# Substitutions in an antibody Fv modelled against a HicA family toxin

The starting design was an antibody Fv modelled with its heavy chain (HC) against a helix of the target and its light chain (LC) against the neighbouring strands and loops. The target was a HicA family toxin from a type II toxin-antitoxin system of a Deltaproteobacteria bacterium. All structures and effects on binding were computed rather than measured, and may be mistaken.

Target sequence: MNYTGKHLTKAALKLGYMIKEGGKHILVFDPTTGRLISIFPRGKIKKKGTLAAILKQLGVTEAELKNLI

Starting design: VH: QVQLKESGPGLVQPSQTLSLTCTVSGFSLTDDHVNWVRQATGRGLEWMGGVLASGRTYYNSALKSRLTITRDTSKSQVFLKMHSLQSEDTATYYCARESVGDEDTYYAMDAWGQGTTVTVSS VL: DIQMTQSPASLSASLGETVTIECRASEDIYKFLAWYQQKPGKSPQLLIYNADTLYTGVPSRFSGSGSGTQYSLKINSLQSEDVASYFCQHSFPKQQTFGGGTKLELK

In silico complex, binder last:
């Protein structure tokens, strides 16, 4: 399954994170801590290792991601 | 077009449980957040809690011990149950949508129901 | 929990004046702040989100500003239809609080 930054943004928003866009990248914040949780491009996430890191940062499995998008 | 409508009893007795339904149309409950907000006559707005598009729920800490919010996504309904009603719970109860689309993300309630008035009397 | 303090609680102004309503958060809310207008007998309506961005259809005489813990709503050139109550709200999806409100009346 090919995921884009738009897919990951949709999931993050549904989970209650907040988003800022920094030009070519999307920044995910947890407002309860003020922490930057994840950064990813808008486009396709090409490497499985990068996807796995982002999913860990969001606190979801790929199965959960699929249900959110 | 997005619409939300609250329904439930207008009059309840103290110590009873309030049950309200928010029926939505024009969006899916798996796409956007829905919040409950109440307002006593002549008073300010109080966020009660909400259900996120993911299905997770969050509550105002002052109400959490007696408040449950659930949803039925297939019926496009969100439910509010609040136990141990007192006269201070007399208010207009609103449900409101928070859009979470990437071009329509406001982090705010951009569509509101008309509200339903609940009077708690003995 | 984050507390929101809104001032003034009530405000009288003349047509054409500029008015400012203040909102203070007990901690940084990172510009995730909304303003709502509520006319008598009506549901609230979104005016401003992200502290300073007008919601669609809101007249440009409304503006928002602020960062950190301090935020303001400004109404330039007050119109009669601006008579309403105004509420700020920090807009974290997991925890939200409204300010106490400001009732705006014409002199």
């Amino acid at each position: 399954m090919n995921y884009t930054g738009k897919h990951l943004t949709k999931a993050a928003l549904k989970l209650g994170y907040m988003i800022k866009e920094g030009g070519k990248h999307i920044l995910v914040f947890d407002p309860t801590t003020g922490r930057l949780i994840s950064i990813f491009p808008r486009g396709k996430i090409k490497k499985k290792g990068t996807l796995a890191a982002i999913l860990k940062q969001l606190g979801v499995t790929e199965a959960e991601l699929k249900n959110l998008i | 077009q997005v619409q939300l409508k609250e329904s439930g009893p207008g009059l309840v007795q103290p110590s009873q449980t309030l049950s309200l339904t928010c029926t939505v149309s024009g969006f899916s409950l798996t796409d956007d957040h829905v919040n409950w907000v109440r307002q006593a006559t002549g008073r300010g707005l109080e966020w009660m809690g909400g259900v996120l598009a993911s299905g997770r729920t969050y509550y105002n800490s002052a109400l959490k011990s007696r408040l449950t919010i659930t949803r039925d996504t297939s019926k496009s309904q969100v439910f509010l149950k609040m136990h141990s009603l007192q006269s201070e719970d007399t208010a207009t109860y609103y449900c409101a949508r928070e859009s979470v689309g990437d071009e329509d993300t406001y982090y705010a309630m951009d569509a509101w129901g008309q509200g339903t008035t609940v009077t708690v009397s003995s | 929990d984050i507390q929101m303090t809104q001032s003034p609680a009530s405000l009288s102004a003349s047509l054409g004046e500029t008015v400012t309503i203040e909102c203070r958060a007990s901690e940084d809310i990172y510009k995730f702040l909304a303003w709502y207008q509520q006319k008598p007998g009506k549901s609230p309506q979104l005016l401003i989100y992200n502290a300073d961005t007008l919601y669609t259809g809101v007249p440009s005489r409304f503006s928002g500003s602020g960062s950190g813990t301090q935020y303001s709503l400004k109404i330039n050139s007050l119109q009669s239809e601006d008579v309403a109550s105004y509420f700020c709200q920090h807009s974290f999806p997991k925890q939200q609080t409204f300010g106490g409100g400001t009732k705006l009346e014409l002199k």

Numbering runs sequentially along each chain, not by an antibody scheme. Binder residues are marked HC or LC, and unmarked residues belong to the target.

HC Thr30, HC Asp31, HC His33, HC Ala53 and HC Ser54 surrounded Lys14, near the end of the helix. HC Arg56 lay against Leu15, while HC Thr105 and HC Tyr107 covered Leu13. Met18 was contacted by HC Tyr107, LC Phe32, LC Phe92 and LC Pro93, and LC Tyr30 reached Gly34. Each step was made on, and compared with, the best design so far, called the working design.

## Step 1: threonine in place of HC His33

HC His33, in CDR-H1, hydrogen-bonded to the backbone of Leu13 and rested against Lys14. With threonine there, predicted binding was greatly reduced, and the complex could not be modelled reliably. Threonine was probably too short to reach the helix as histidine had.

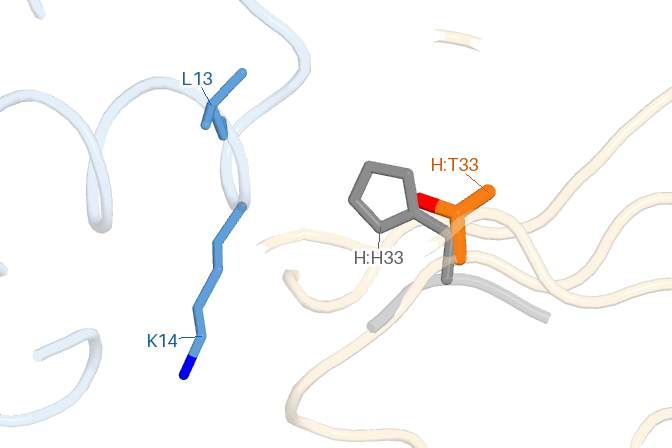
Threonine in place of HC His33 near Leu13 and Lys14, with the old side chain gray, the new one orange and target residues blue. In every panel, a dashed line is a polar contact in that particular model; the text counts only contacts that most of the models share.

## Step 2: tyrosine in place of HC Ala53

The methyl group of HC Ala53, in CDR-H2, sat against Lys14. Substituting tyrosine sent computed binding sharply down. No dependable binding arrangement emerged, which suggested that an aromatic ring could not fit so close to the helix.

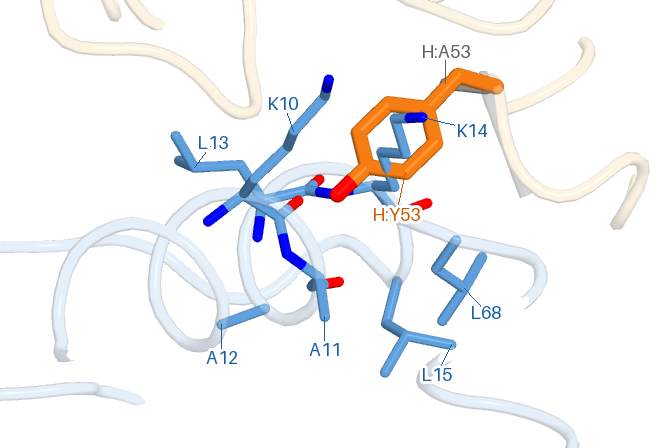
Tyrosine in place of HC Ala53, overlaid on the earlier pose, with target residues Lys10 to Leu15 and Leu68.

## Step 3: tyrosine in place of HC His33

Here a larger ring replaced the histidine that contacted Leu13 and Lys14. The substitution was expected to reduce affinity greatly. Tyrosine kept the hydrogen bond to the Leu13 backbone but no longer lay against Lys14, and LC contacts shifted from Gly16 and Gly34 toward Phe29 and Thr32. The hydrogen bond alone was apparently insufficient without histidine's fit.

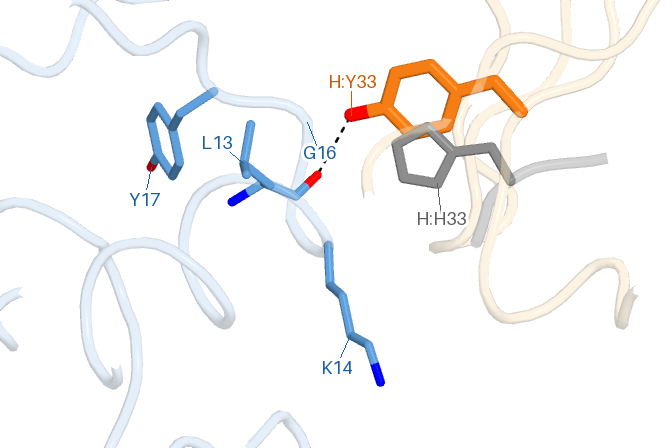
Tyrosine in place of HC His33, with Leu13, Lys14, Gly16 and Tyr17.

## Step 4: alanine in place of LC Pro93

LC Pro93, in CDR-L3, lay over Gly16 and Met18. Predicted binding was essentially unchanged with alanine, and proline was retained. Alanine only grazed Met18 and the stretch from Pro31 to Gly34. New hydrogen bonds, from HC Arg56 to the Leu15 backbone and between the backbones of LC Lys94 and Pro31, may have offset the lost packing.

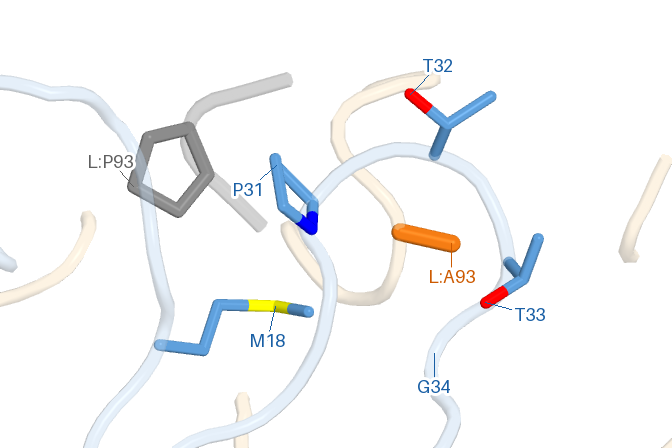
Alanine in place of LC Pro93, with the old binder overlaid on the new pose, near Met18 and Pro31 to Gly34.

## Step 5: aspartate in place of HC Ser54

HC Ser54 hydrogen-bonded to the Lys14 backbone through its own backbone and its hydroxyl, and touched Lys14 and Leu15. Computed binding fell steeply with aspartate, leaving no trustworthy model of the complex. A carboxylate cannot donate a hydrogen bond as serine does, and was probably unwelcome beside the carbonyls at a helix end.

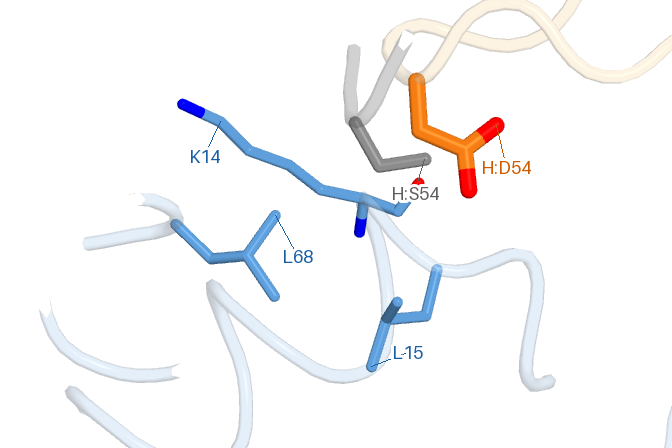
Aspartate in place of HC Ser54, with Lys14, Leu15 and Leu68.

## Step 6: proline in place of HC Asp31

HC Asp31 formed a salt bridge with Lys14. Proline was expected to reduce affinity. It made only marginal contact with the lysine, and the hydrogen bond from the HC Thr30 backbone also disappeared. Losing these partners for the lysine's positive charge was the likely cost.

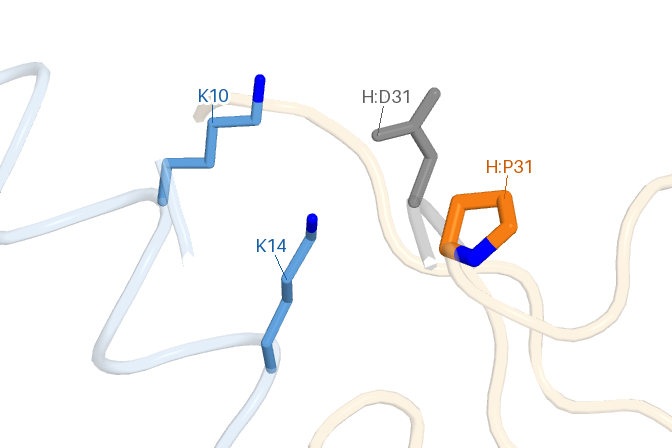
Proline in place of HC Asp31, with Lys10 and Lys14.

## Step 7: aspartate in place of HC Val100 and tyrosine in place of LC Phe92

HC Val100, in CDR-H3, lightly brushed Leu13 and Lys14, while LC Phe92 lay against Met18 and Pro31. Together the substitutions greatly reduced predicted binding. The variant could not be placed on the target with confidence. A charge beside the nonpolar Leu13 or crowding by the added hydroxyl could have been responsible, but neither was tested alone.

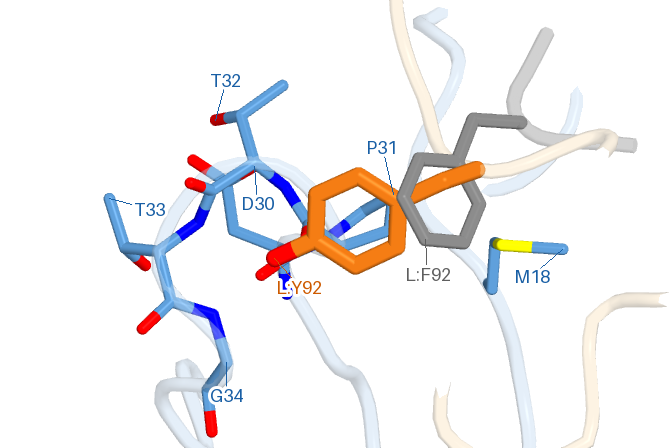
Tyrosine in place of LC Phe92, overlaid on the earlier pose, with Met18 and Asp30 to Gly34.

## Step 8: valine in place of HC His33

This substitution put a short nonpolar side chain where histidine met Leu13 and Lys14. Computed binding went far down. Valine made no consistent contact with the target, and LC Phe92 lost Pro31. With threonine and tyrosine, this result suggested that the site needed histidine's particular reach, shape and polarity.

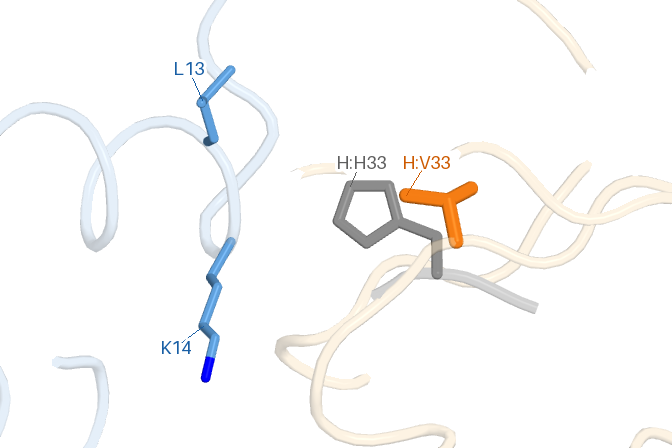
Valine in place of HC His33, with Leu13 and Lys14.

## Step 9: valine in place of HC Ala53

Valine added modest bulk where alanine touched Lys14. A large drop in predicted binding followed. Valine still contacted the lysine, but HC Thr30 and HC Ser54 lost their hydrogen bonds to it. The branched side chain probably held these loops away from the helix.

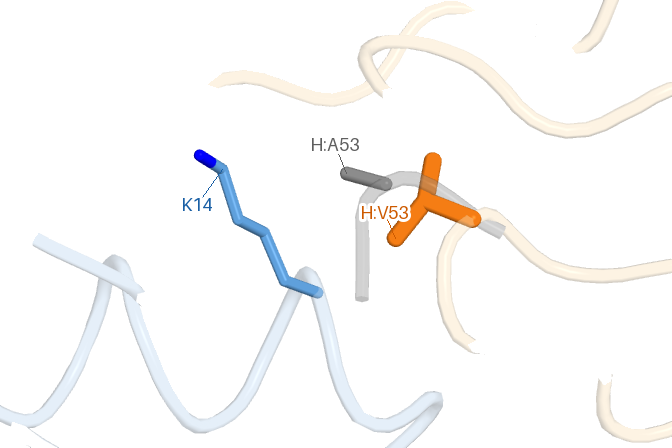
Valine in place of HC Ala53, beside Lys14.

## Step 10: tryptophan in place of HC Asp31 and leucine in place of HC Ser54

The old residues supplied the salt bridge to Lys14 and the hydrogen bonds to its backbone, respectively. The pair was expected to reduce affinity. Tryptophan found no stable contact, while leucine touched Lys14, Leu15 and Leu68 without hydrogen bonding. HC Thr30 and HC Ala53 also lost Lys14. The added nonpolar contact apparently did not replace the polar interactions, although the substitutions' separate effects were unknown.

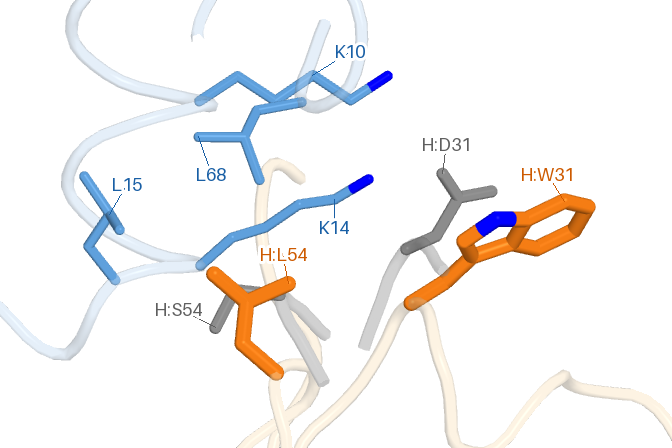
Tryptophan in place of HC Asp31 and leucine in place of HC Ser54, with Lys10, Lys14, Leu15 and Leu68.

## Step 11: proline in place of HC Thr30 and tryptophan in place of HC Tyr107

HC Thr30 bonded to Lys14 through its backbone. HC Tyr107 covered Leu13 and Met18 and hydrogen-bonded to the Ile19 backbone. Predicted binding was reduced in the double variant. Proline preserved the bond to Lys14, while tryptophan spread over Leu13, Gly16, Met18 and Ile19 but made no hydrogen bond. That loss was a plausible cause, though an effect of proline could not be excluded.

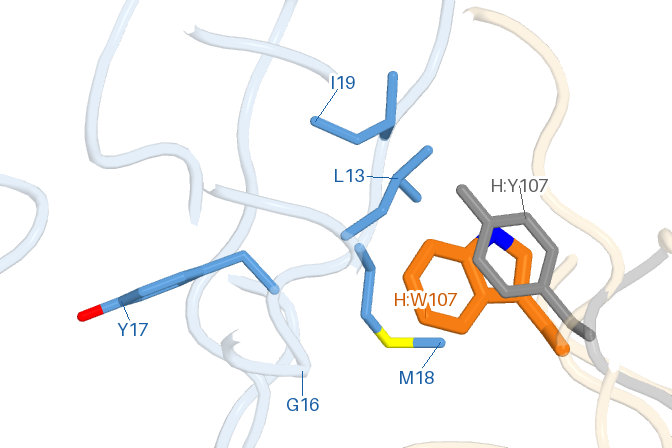
Tryptophan in place of HC Tyr107, with Leu13 and Gly16 to Ile19.

## Step 12: serine in place of HC Thr105 and aspartate in place of LC Phe92

HC Thr105 rested on Leu13, and LC Phe92 on Met18 and Pro31. Computed binding went up, and this variant became the working design. Serine only skimmed Leu13. Aspartate left Met18, contacted Pro31 and Thr32, and hydrogen-bonded to the backbone and side chain of Thr32. LC Lys94 also gained a salt bridge with Asp30, and LC Phe32 reached Pro31. Polar pairing with this loop probably helped, but the gain could not be assigned to either substitution alone.

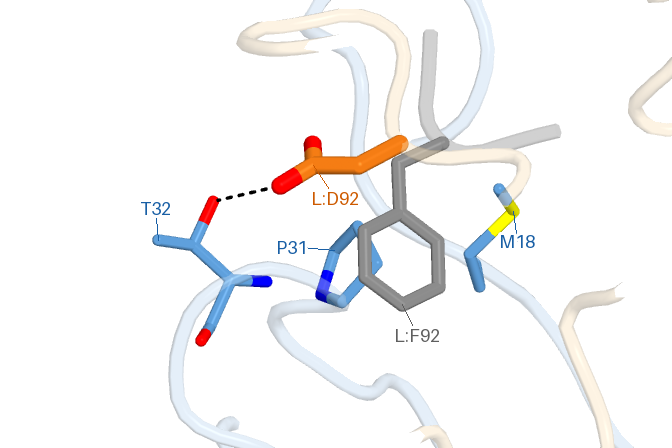
Aspartate in place of LC Phe92, with Met18, Pro31 and Thr32.

## Step 13: arginine in place of LC Pro93

In the working design, LC Pro93 lay against Gly16. Arginine was expected to reduce affinity severely. It touched Gly16 and Pro31, but LC Asp92 lost its bond to the Thr32 backbone and the LC Lys94 salt bridge broke. HC Glu103 also came close to the like-charged Glu21. Since alanine had been tolerated earlier, arginine's size or charge was a likelier cause than the removal of proline.

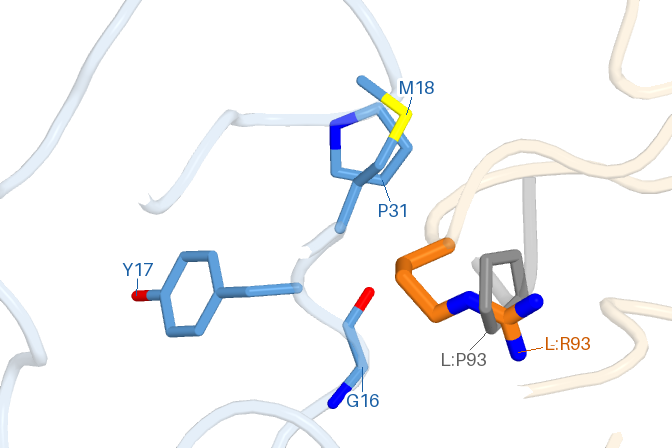
Arginine in place of LC Pro93, with Gly16, Tyr17, Met18 and Pro31.

## Step 14: threonine in place of LC Asp92

LC Asp92 touched Pro31 and hydrogen-bonded to Thr32. With threonine, predicted binding was reduced. Only the Pro31 contact remained, and HC Glu103 again approached Glu21. This single substitution supported a role for the carboxylate, which could accept hydrogen bonds from the Thr32 amide and hydroxyl.

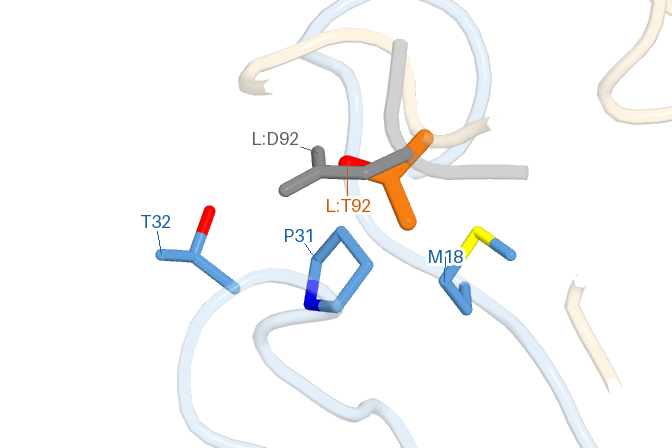
Threonine in place of LC Asp92, with Met18, Pro31 and Thr32.

## Step 15: proline in place of HC Ala53

Proline introduced a rigid ring where alanine met Lys14. Computed binding dropped sharply. The lysine contact persisted and HC Leu52 gained Leu15, but HC His33 lost its hold on Leu13 and Lys14, and the HC Ser54 hydroxyl lost its bond. Like tyrosine and valine, proline seemed too bulky for this position.

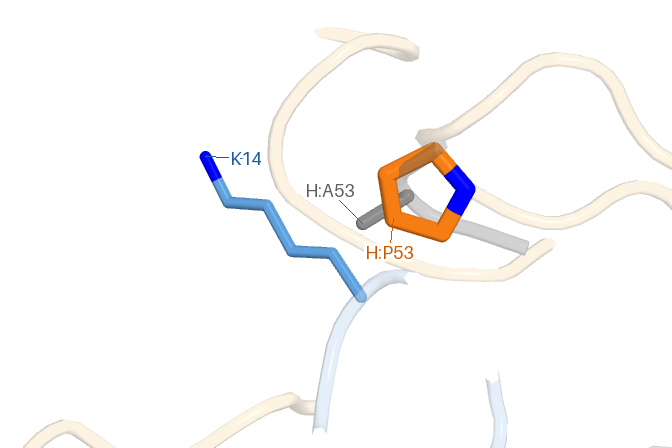
Proline in place of HC Ala53, beside Lys14.

## Step 16: lysine in place of LC Tyr30

LC Tyr30, in CDR-L1, lay against Thr33 and Gly34. Lysine was expected to enhance affinity and was carried into the working design. It kept the Gly34 contact, and its backbone hydrogen-bonded to Lys20. HC Arg56 also gained a bond to the Gly59 backbone. Because lysine formed no salt bridge, a small adjustment in fit was a likelier explanation than charge pairing.

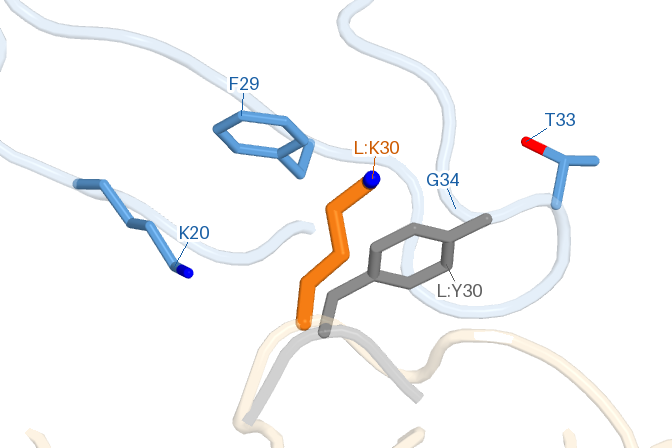
Lysine in place of LC Tyr30, with Lys20, Phe29, Thr33 and Gly34.

## Step 17: leucine in place of LC Phe32

LC Phe32 rested against Met18 and Lys20. Leucine left predicted binding about the same and was not adopted. It contacted Met18 and Pro31, and LC Gln95 reached Thr32, but HC His33 and HC Tyr107 lost their hydrogen bonds to the target backbone. The contacts did not explain why those losses were tolerated.

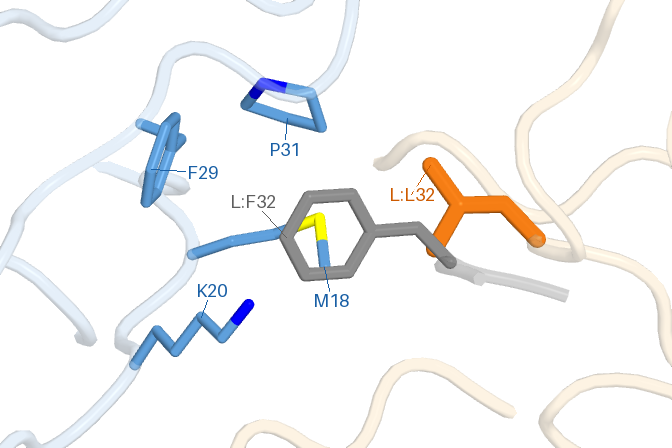
Leucine in place of LC Phe32, with Met18, Lys20, Phe29 and Pro31.

## Step 18: threonine in place of HC Glu98

HC Glu98, in CDR-H3, had no persistent contact with the target. Computed binding barely moved with threonine, and glutamate stayed. Threonine was likewise out of contact, which probably accounted for the result, although HC Tyr107 gained a hydrogen bond to the Tyr17 backbone.

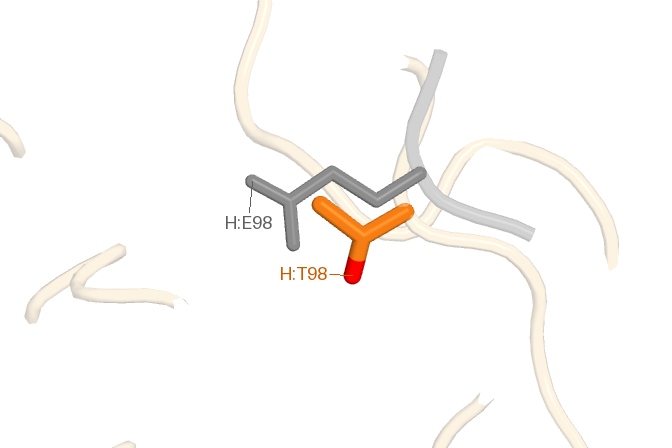
Threonine in place of HC Glu98, with no target residue near enough to be drawn.

## The resulting design

The best design came from step 16 and carried serine in place of HC Thr105, aspartate in place of LC Phe92 and lysine in place of LC Tyr30. Its predicted binding was greatly improved over the start, and its interface was modelled with confidence.

Final design: VH: QVQLKESGPGLVQPSQTLSLTCTVSGFSLTDDHVNWVRQATGRGLEWMGGVLASGRTYYNSALKSRLTITRDTSKSQVFLKMHSLQSEDTATYYCARESVGDEDSYYAMDAWGQGTTVTVSS VL: DIQMTQSPASLSASLGETVTIECRASEDIKKFLAWYQQKPGKSPQLLIYNADTLYTGVPSRFSGSGSGTQYSLKINSLQSEDVASYFCQHSDPKQQTFGGGTKLELK

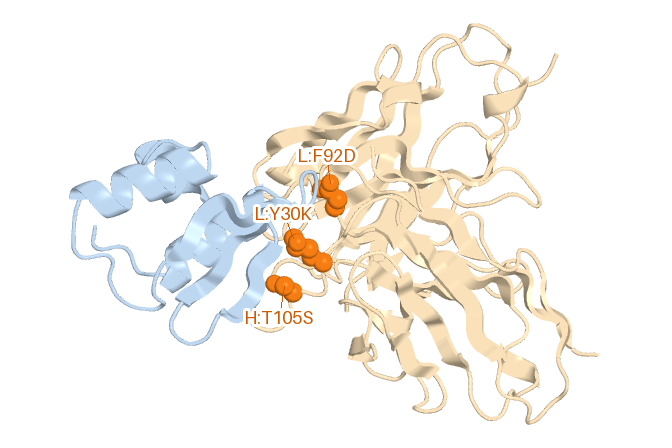
The whole final complex, with the target pale blue, the binder pale orange and the side chains that differ from the start as orange spheres.

## What the predictions favored

At the helix end, the predictions favored a close, polar fit around Leu13, Lys14 and Leu15. This meant an acid at HC position 31 for the lysine's charge, histidine at HC 33, a side chain as small as alanine at HC 53 and serine's hydroxyl at HC 54. Every variant that altered these positions reduced predicted binding.

Along the strand, they favored nonpolar cover for Met18, with either phenylalanine or leucine at LC 32. Tyrosine at HC 107 combined such cover with a hydrogen bond to Ile19, though it was changed only as part of a pair.

Around Asp30 to Gly34, they favored aspartate at LC 92 to bond with Thr32, a compact proline or alanine at LC 93, and lysine over tyrosine at LC 30, while LC Lys94 paired with Asp30. The changes to avoid were added bulk at HC 53, a long charged side chain at LC 93, and trading well-placed polar contacts for larger nonpolar surfaces.